# Refining a nanobody against an anti-sigma F factor antagonist

The target is an anti-sigma F factor antagonist from Natranaerobiales, possibly a single domain of the full protein.

Target sequence: MDINVQKKGENLIVHLSGELDHHTSNLFREKIDRELKKGIYDNLVLDLSNLSFMDSSGIGAVLGRYKKIKSQNGQVFACGMNEQVKKLAEMSGLTKVINYYQNLSELERKL

Starting nanobody: QVQLQESGGGLVQAGGSLRLSCAASGNISSDSWMGWYRQAPGKEREFVAAIIGGDVTFYADSVKGRFTISRDNAKNTVYLQMNSLKPEDTAVYYCASNVFEYWGQGTQVTVSS

Residues are numbered sequentially along each chain, not by an antibody scheme. All structures here are predicted, and every outcome is computed from them rather than measured.

The nanobody sits against a mostly helical surface. From CDR1 and CDR2, Trp33, Ile52 and Phe58 gather around the target's Leu63, with Phe58 also reaching Val97. The binder's Val56 lies against Tyr66 and Lys67, and its Asp31 and Asp55 form salt bridges with that lysine.

In CDR3, Val99 and Phe100 cover the target's Ser56, Ile59, Leu88, Met91 and Ser92, while the Asn98 backbone hydrogen-bonds to Ser56. From the framework, Tyr37 bonds to the backbone of the target's Met91, and Phe47 rests on its Gly93.

Each step mutates the parent, meaning the best design so far, and is compared with it. All mutations are in the nanobody.

## Step 1: Asn98 to Thr and Val99 to Leu

This CDR3 pair ranks lower than the starting design. In the parent, Asn98 bonds through its backbone to the target's Ser56, and Val99 fits against Ser56, Ile59 and Ser92. The variant cannot be placed reliably. Branched threonine might reshape the loop, or longer leucine might crowd it, but their effects cannot be separated.

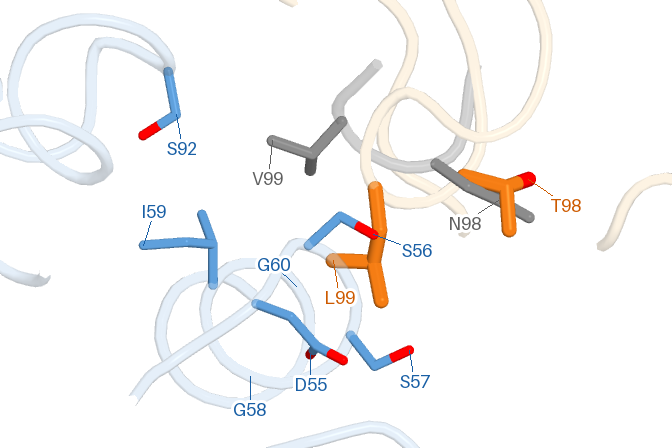
Asn98 to Thr and Val99 to Leu, laid onto the parent's pose near the target's Ser56, Ile59 and Ser92, with old side chains gray, new ones orange and target residues blue. The close-ups each come from a single predicted structure, whose polar contacts are dashed; some don't hold up in repeat predictions, and the text doesn't count them.

## Step 2: Phe58 to Asn and Phe100 to Lys

Computed binding goes down, and the pose becomes uncertain. The parent's Phe58 covers the target's Leu63 and Val97, while Phe100 covers Leu88, Met91 and Ser92. Both patches are largely hydrophobic, so a small amide and a charged amine are probably poor substitutes for the rings.

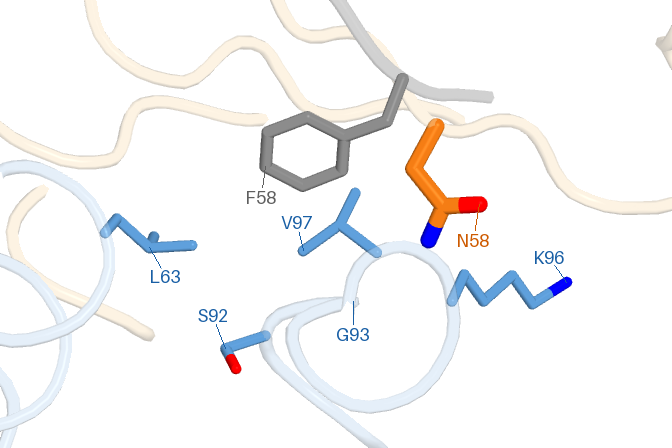
Phe58 to Asn, with the target's Leu63, Gly93, Lys96 and Val97.

## Step 3: Phe100 to Arg

By the model, this variant is less likely to bind. No dependable pose emerges, but this time a single mutation is responsible. Placing a charge against the target's Leu88 and Met91 would strip away its water without supplying a counter-charge, which may explain the loss.

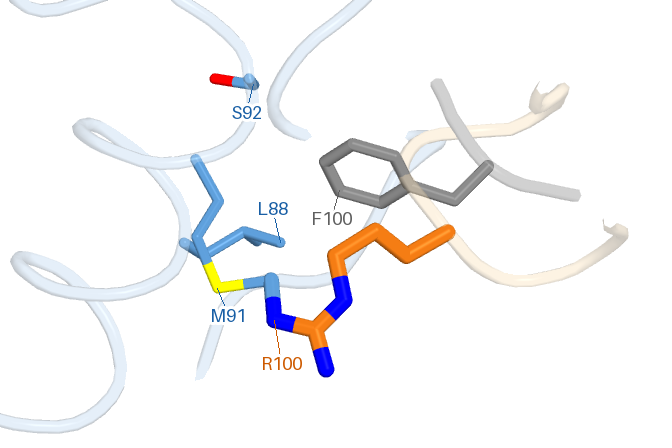
Phe100 to Arg beside the target's Leu88, Met91 and Ser92.

## Step 4: Val99 to Leu and Phe100 to Ile

The ranking hardly moves, so the starting design remains the parent. Both CDR3 positions stay hydrophobic, which plausibly suits the target's Ile59, Leu88 and Met91. The pose is too uncertain to show whether the new side chains keep those contacts.

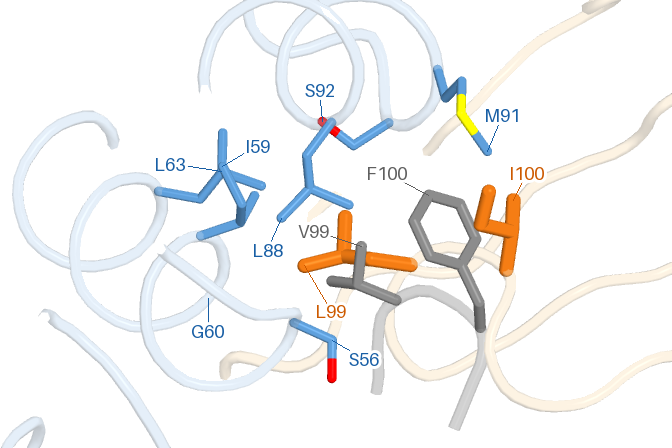
Val99 to Leu and Phe100 to Ile, near the target's Ile59, Leu88, Met91 and Ser92.

## Step 5: Trp33 to Tyr

The modelled interface improves greatly, and this variant becomes the parent. In CDR1, tryptophan lay against the target's Leu63. Tyrosine keeps that contact and adds a hydrogen bond to the backbone of Ser92. It seems to meet two needs at once, with a ring for the leucine and a hydroxyl for a polar group nearby.

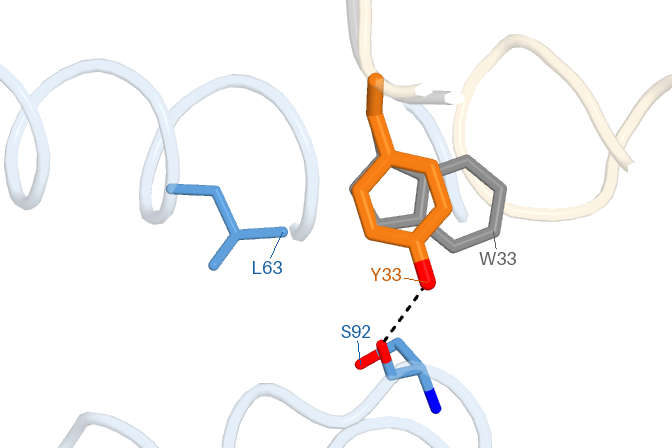
Trp33 to Tyr, with the target's Leu63 and Ser92.

## Step 6: Ile52 to Asp and Val56 to Ile

Computed binding drops sharply, and the model finds no convincing placement. In the parent's CDR2, Ile52 touches the target's Leu63, and Val56 meets Tyr66 and Lys67. A carboxylate facing leucine is the likelier problem, since the other mutation adds only one carbon, though this pair cannot establish that.

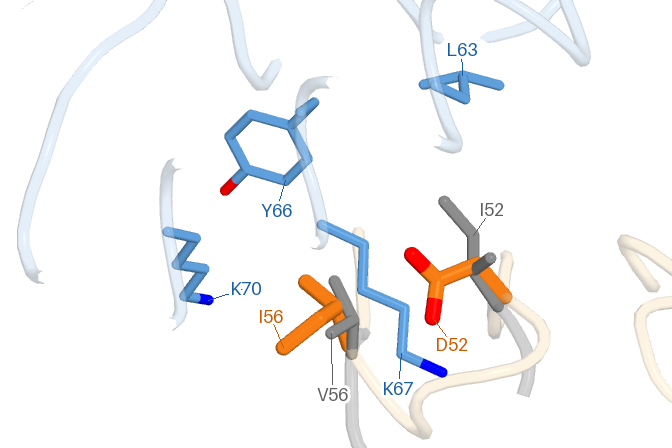
Ile52 to Asp and Val56 to Ile, laid onto the parent's pose by the target's Leu63, Tyr66 and Lys67.

## Step 7: Glu101 to Arg

Reversing this CDR3 charge leaves the ranking about level, and Glu101 stays. Glutamate and arginine both merely graze the target's Ser56. With so little contact, the sign of the charge apparently matters little.

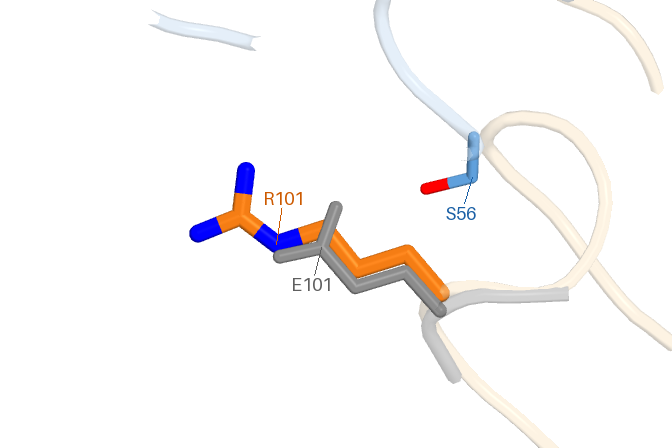
Glu101 to Arg near the target's Ser56.

## Step 8: Ile52 to Leu

The variant ranks about even with the parent and is not kept. Like isoleucine, leucine rests on the target's Leu63. Nearby, the binder's Val56 loses touch with Tyr66 and its Phe58 with Leu63. Rearranging the same hydrophobic bulk seems to shift the packing without adding anything.

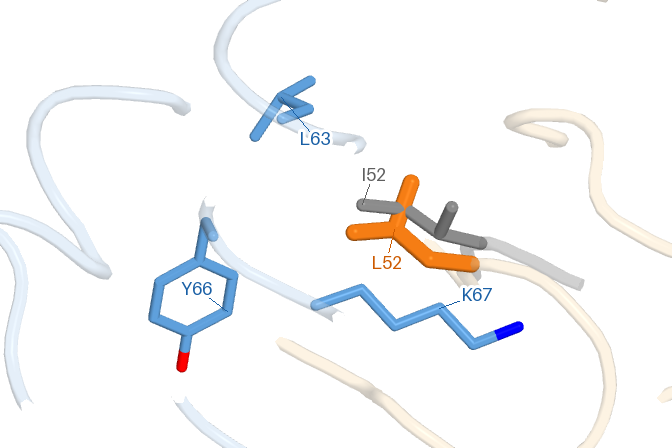
Ile52 to Leu, with the target's Leu63, Tyr66 and Lys67.

## Step 9: Tyr33 to Phe

The modelled interface deteriorates badly. Phenylalanine still meets the target's Leu63, but lacks the hydroxyl that bonded to the Ser92 backbone. The binder's Tyr37 switches its hydrogen bond from the backbone of Met91 to that of Ser92 and settles against the serine, evidently without compensating. Since only a hydroxyl was removed, this is good evidence for its importance.

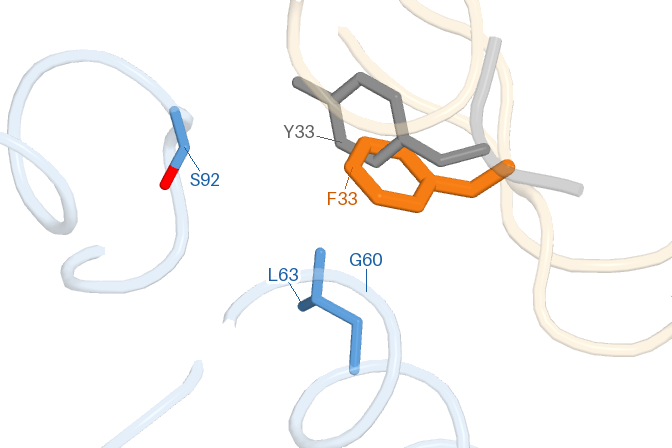
Tyr33 to Phe beside the target's Gly60, Leu63 and Ser92.

## Step 10: Ile52 to Phe and Phe100 to Ile

Together these rank higher, and both join Tyr33 in the new parent. Where Ile52 touched only the target's Leu63, Phe52 also spreads over Gly60 and Gly64. Glycines leave a helix surface open, which can suit a flat ring. Ile100 keeps the contact with Leu88 but gives up Met91 and Ser92.

The binder also gains backbone hydrogen bonds, from Gly53 to Lys67 and from Asn98 to Ser56, the latter seen in the starting design too. Neither mutation is tested alone, so the gain belongs to the pair.

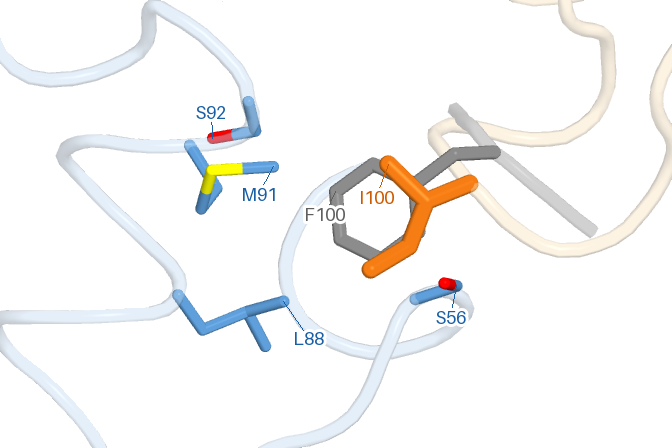
Phe100 to Ile, with the target's Ser56, Leu88, Met91 and Ser92.

## Step 11: Val56 to Ile and Asn98 to Glu

Computed binding is essentially unchanged, and the parent stands. Ile56 meets the target's Tyr66 and Lys67 just as valine did. Glu98 loses the backbone bond to the target's Ser56, while the binder's Glu101 now lies against that serine and hydrogen-bonds to it. The exchange may simply balance out. The tolerance of Ile56 here also points toward Asp52 as the trouble in step 6.

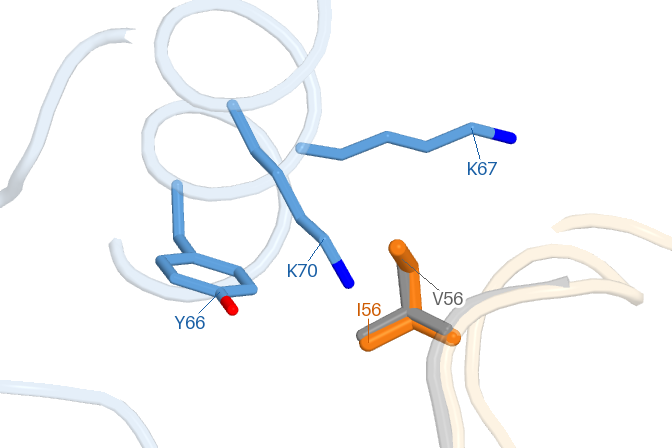
Val56 to Ile by the target's Tyr66, Lys67 and Lys70.

## Step 12: Tyr33 to Arg

This mutation ranks far lower and leaves the complex without a trustworthy pose. Tyrosine had been touching the target's Leu63 and Ser92 and bonding to the serine's backbone. Arginine can donate hydrogen bonds too, but its flexible, charged side chain probably cannot replace a ring against leucine.

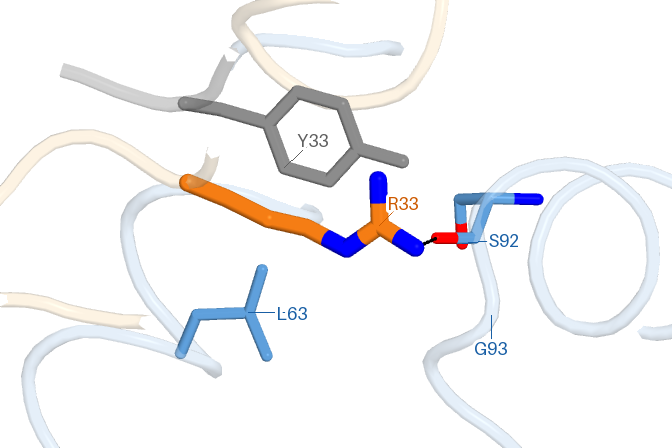
Tyr33 to Arg, with the target's Leu63, Ser92 and Gly93.

## Step 13: Glu101 to Asp

The model finds this variant more likely to bind, so Asp101 is carried forward. Glutamate only brushed the target's Ser56, whereas aspartate hydrogen-bonds to it. The charge is unchanged, which suggests that geometry matters: a shorter side chain may present its carboxylate to the serine with less flexibility to lose.

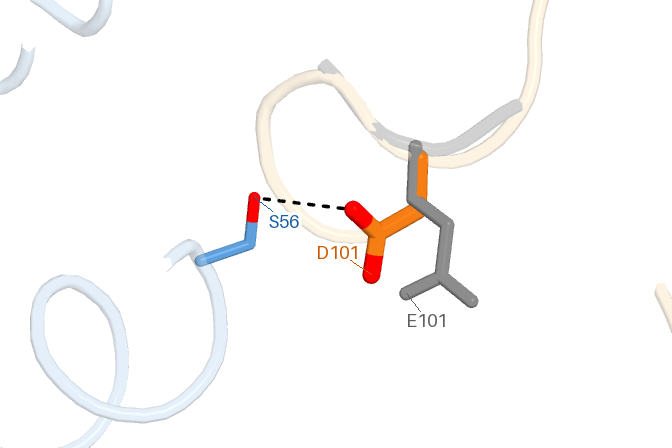
Glu101 to Asp beside the target's Ser56.

## Step 14: Asp31 to Glu and Asp101 to Ile

Computed binding falls, and both aspartates stay. In CDR1, Asp31 by now only skims the target's Lys67, and Glu31 makes no consistent contact. Ile101 touches the target's Ser56 but cannot hydrogen-bond through its side chain. Losing that bond is the more plausible cause, although the two mutations are not separated.

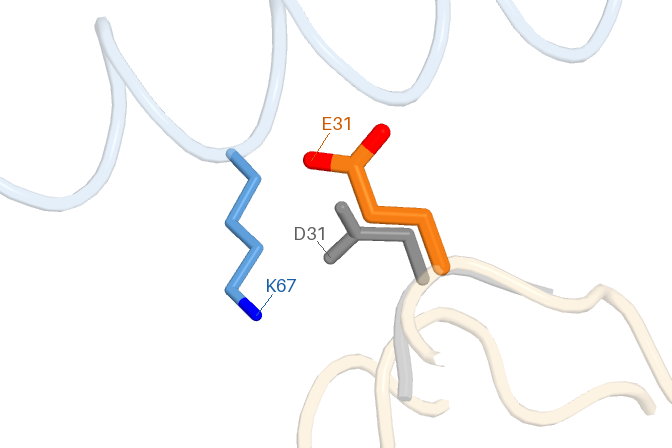
Asp31 to Glu near the target's Lys67.

## Step 15: Phe52 to Trp and Phe58 to Val

The pair ranks well below the parent. Trp52 keeps the target's Leu63 but trades Gly64 for Tyr66 and Val97. Val58 retains Lys96 and Val97 while losing the contacts phenylalanine made with Leu63 and Gly93. Enlarging one CDR2 side chain apparently does not make up for shrinking the other, and either could be at fault.

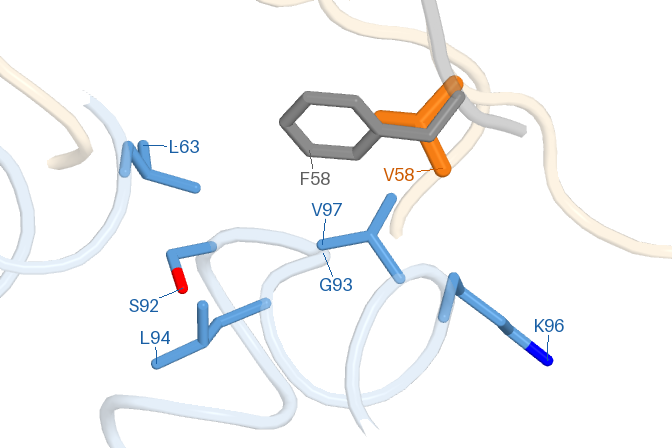
Phe58 to Val, with the target's Leu63, Gly93, Lys96 and Val97.

## Step 16: Phe58 to Tyr

The modelled interface deteriorates markedly. Tyrosine keeps the ring's contacts with the target's Leu63, Gly93, Lys96 and Val97, and even adds a hydrogen bond to the Ser92 backbone, so the contacts do not explain the result. The new hydroxyl may compete with the binder's Tyr33, which bonds to the same residue in the parent. An extra hydrogen bond is not automatically a gain.

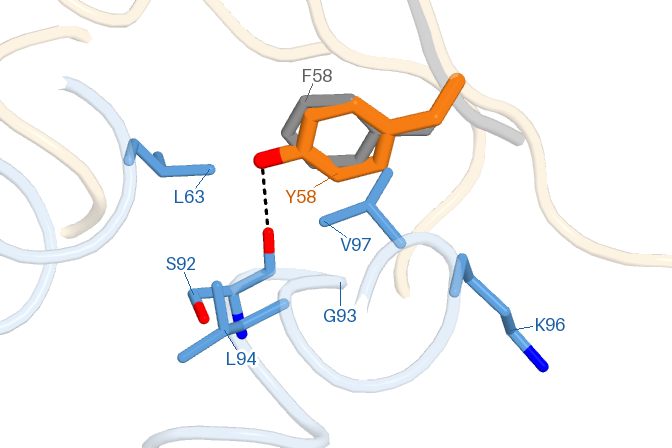
Phe58 to Tyr among the target's Leu63, Ser92, Gly93, Lys96 and Val97.

## Step 17: Tyr33 to Phe

Computed binding goes down steeply, as it did in step 9. The parent now carries Phe52, Ile100 and Asp101, yet removing the hydroxyl that bonds to the target's Ser92 leaves the pose unresolved. Those later mutations do not seem to have reduced the dependence on Tyr33.

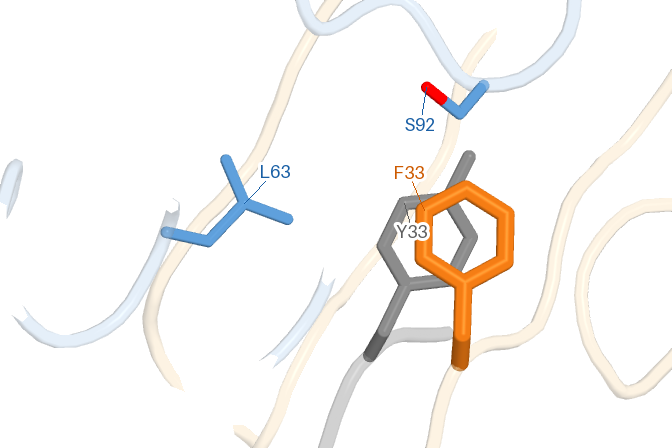
Tyr33 to Phe, with the target's Leu63 and Ser92.

## The resulting design

The best design is the one from step 13, carrying Trp33 to Tyr, Ile52 to Phe, Phe100 to Ile and Glu101 to Asp. It ranks far above the start, and its interface is predicted with confidence.

Final nanobody: QVQLQESGGGLVQAGGSLRLSCAASGNISSDSYMGWYRQAPGKEREFVAAIFGGDVTFYADSVKGRFTISRDNAKNTVYLQMNSLKPEDTAVYYCASNVIDYWGQGTQVTVSS

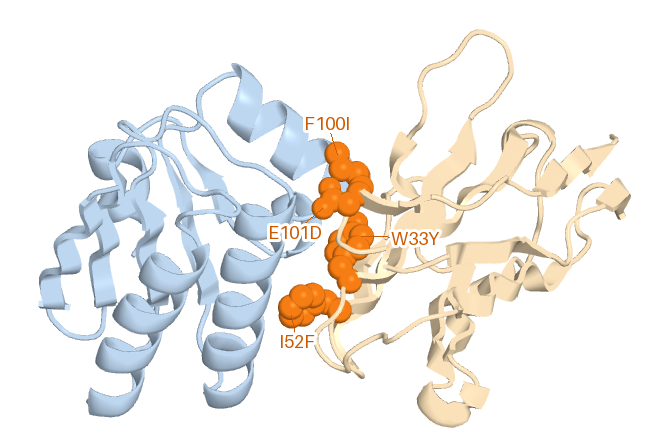
The final complex, with the target pale blue, the nanobody pale orange and the side chains that differ from the start as orange spheres.

## What this target wants from a binder

The predictions favor aromatic side chains around the target's Leu63. The clearest preference is tyrosine at binder position 33, combining a ring with a hydrogen bond to the Ser92 backbone. Position 58 prefers phenylalanine to tyrosine. Phenylalanine at 52, lying over Leu63 and Gly64, is favored together with isoleucine at 100.

In CDR3, the model favors hydrophobic residues at 99 and 100, facing the target's Ile59 and Leu88, and a short aspartate at 101 for the target's Ser56.

Other contacts persist without being tested by mutation. The binder's Tyr37 bonds to the Met91 backbone, and its Phe47 rests on Ser92 and Gly93. Its Asp55 pairs with Lys67, and in the final design framework Asp61 pairs with Lys96. Binder position 56, against Tyr66 and Lys67, appears to accept valine or isoleucine.

The predictions argue against arginine at 33 or 100 and, less directly, against aspartate at 52 or smaller side chains at 58. Above all, they favor keeping the hydroxyl at 33 and not adding one at 58.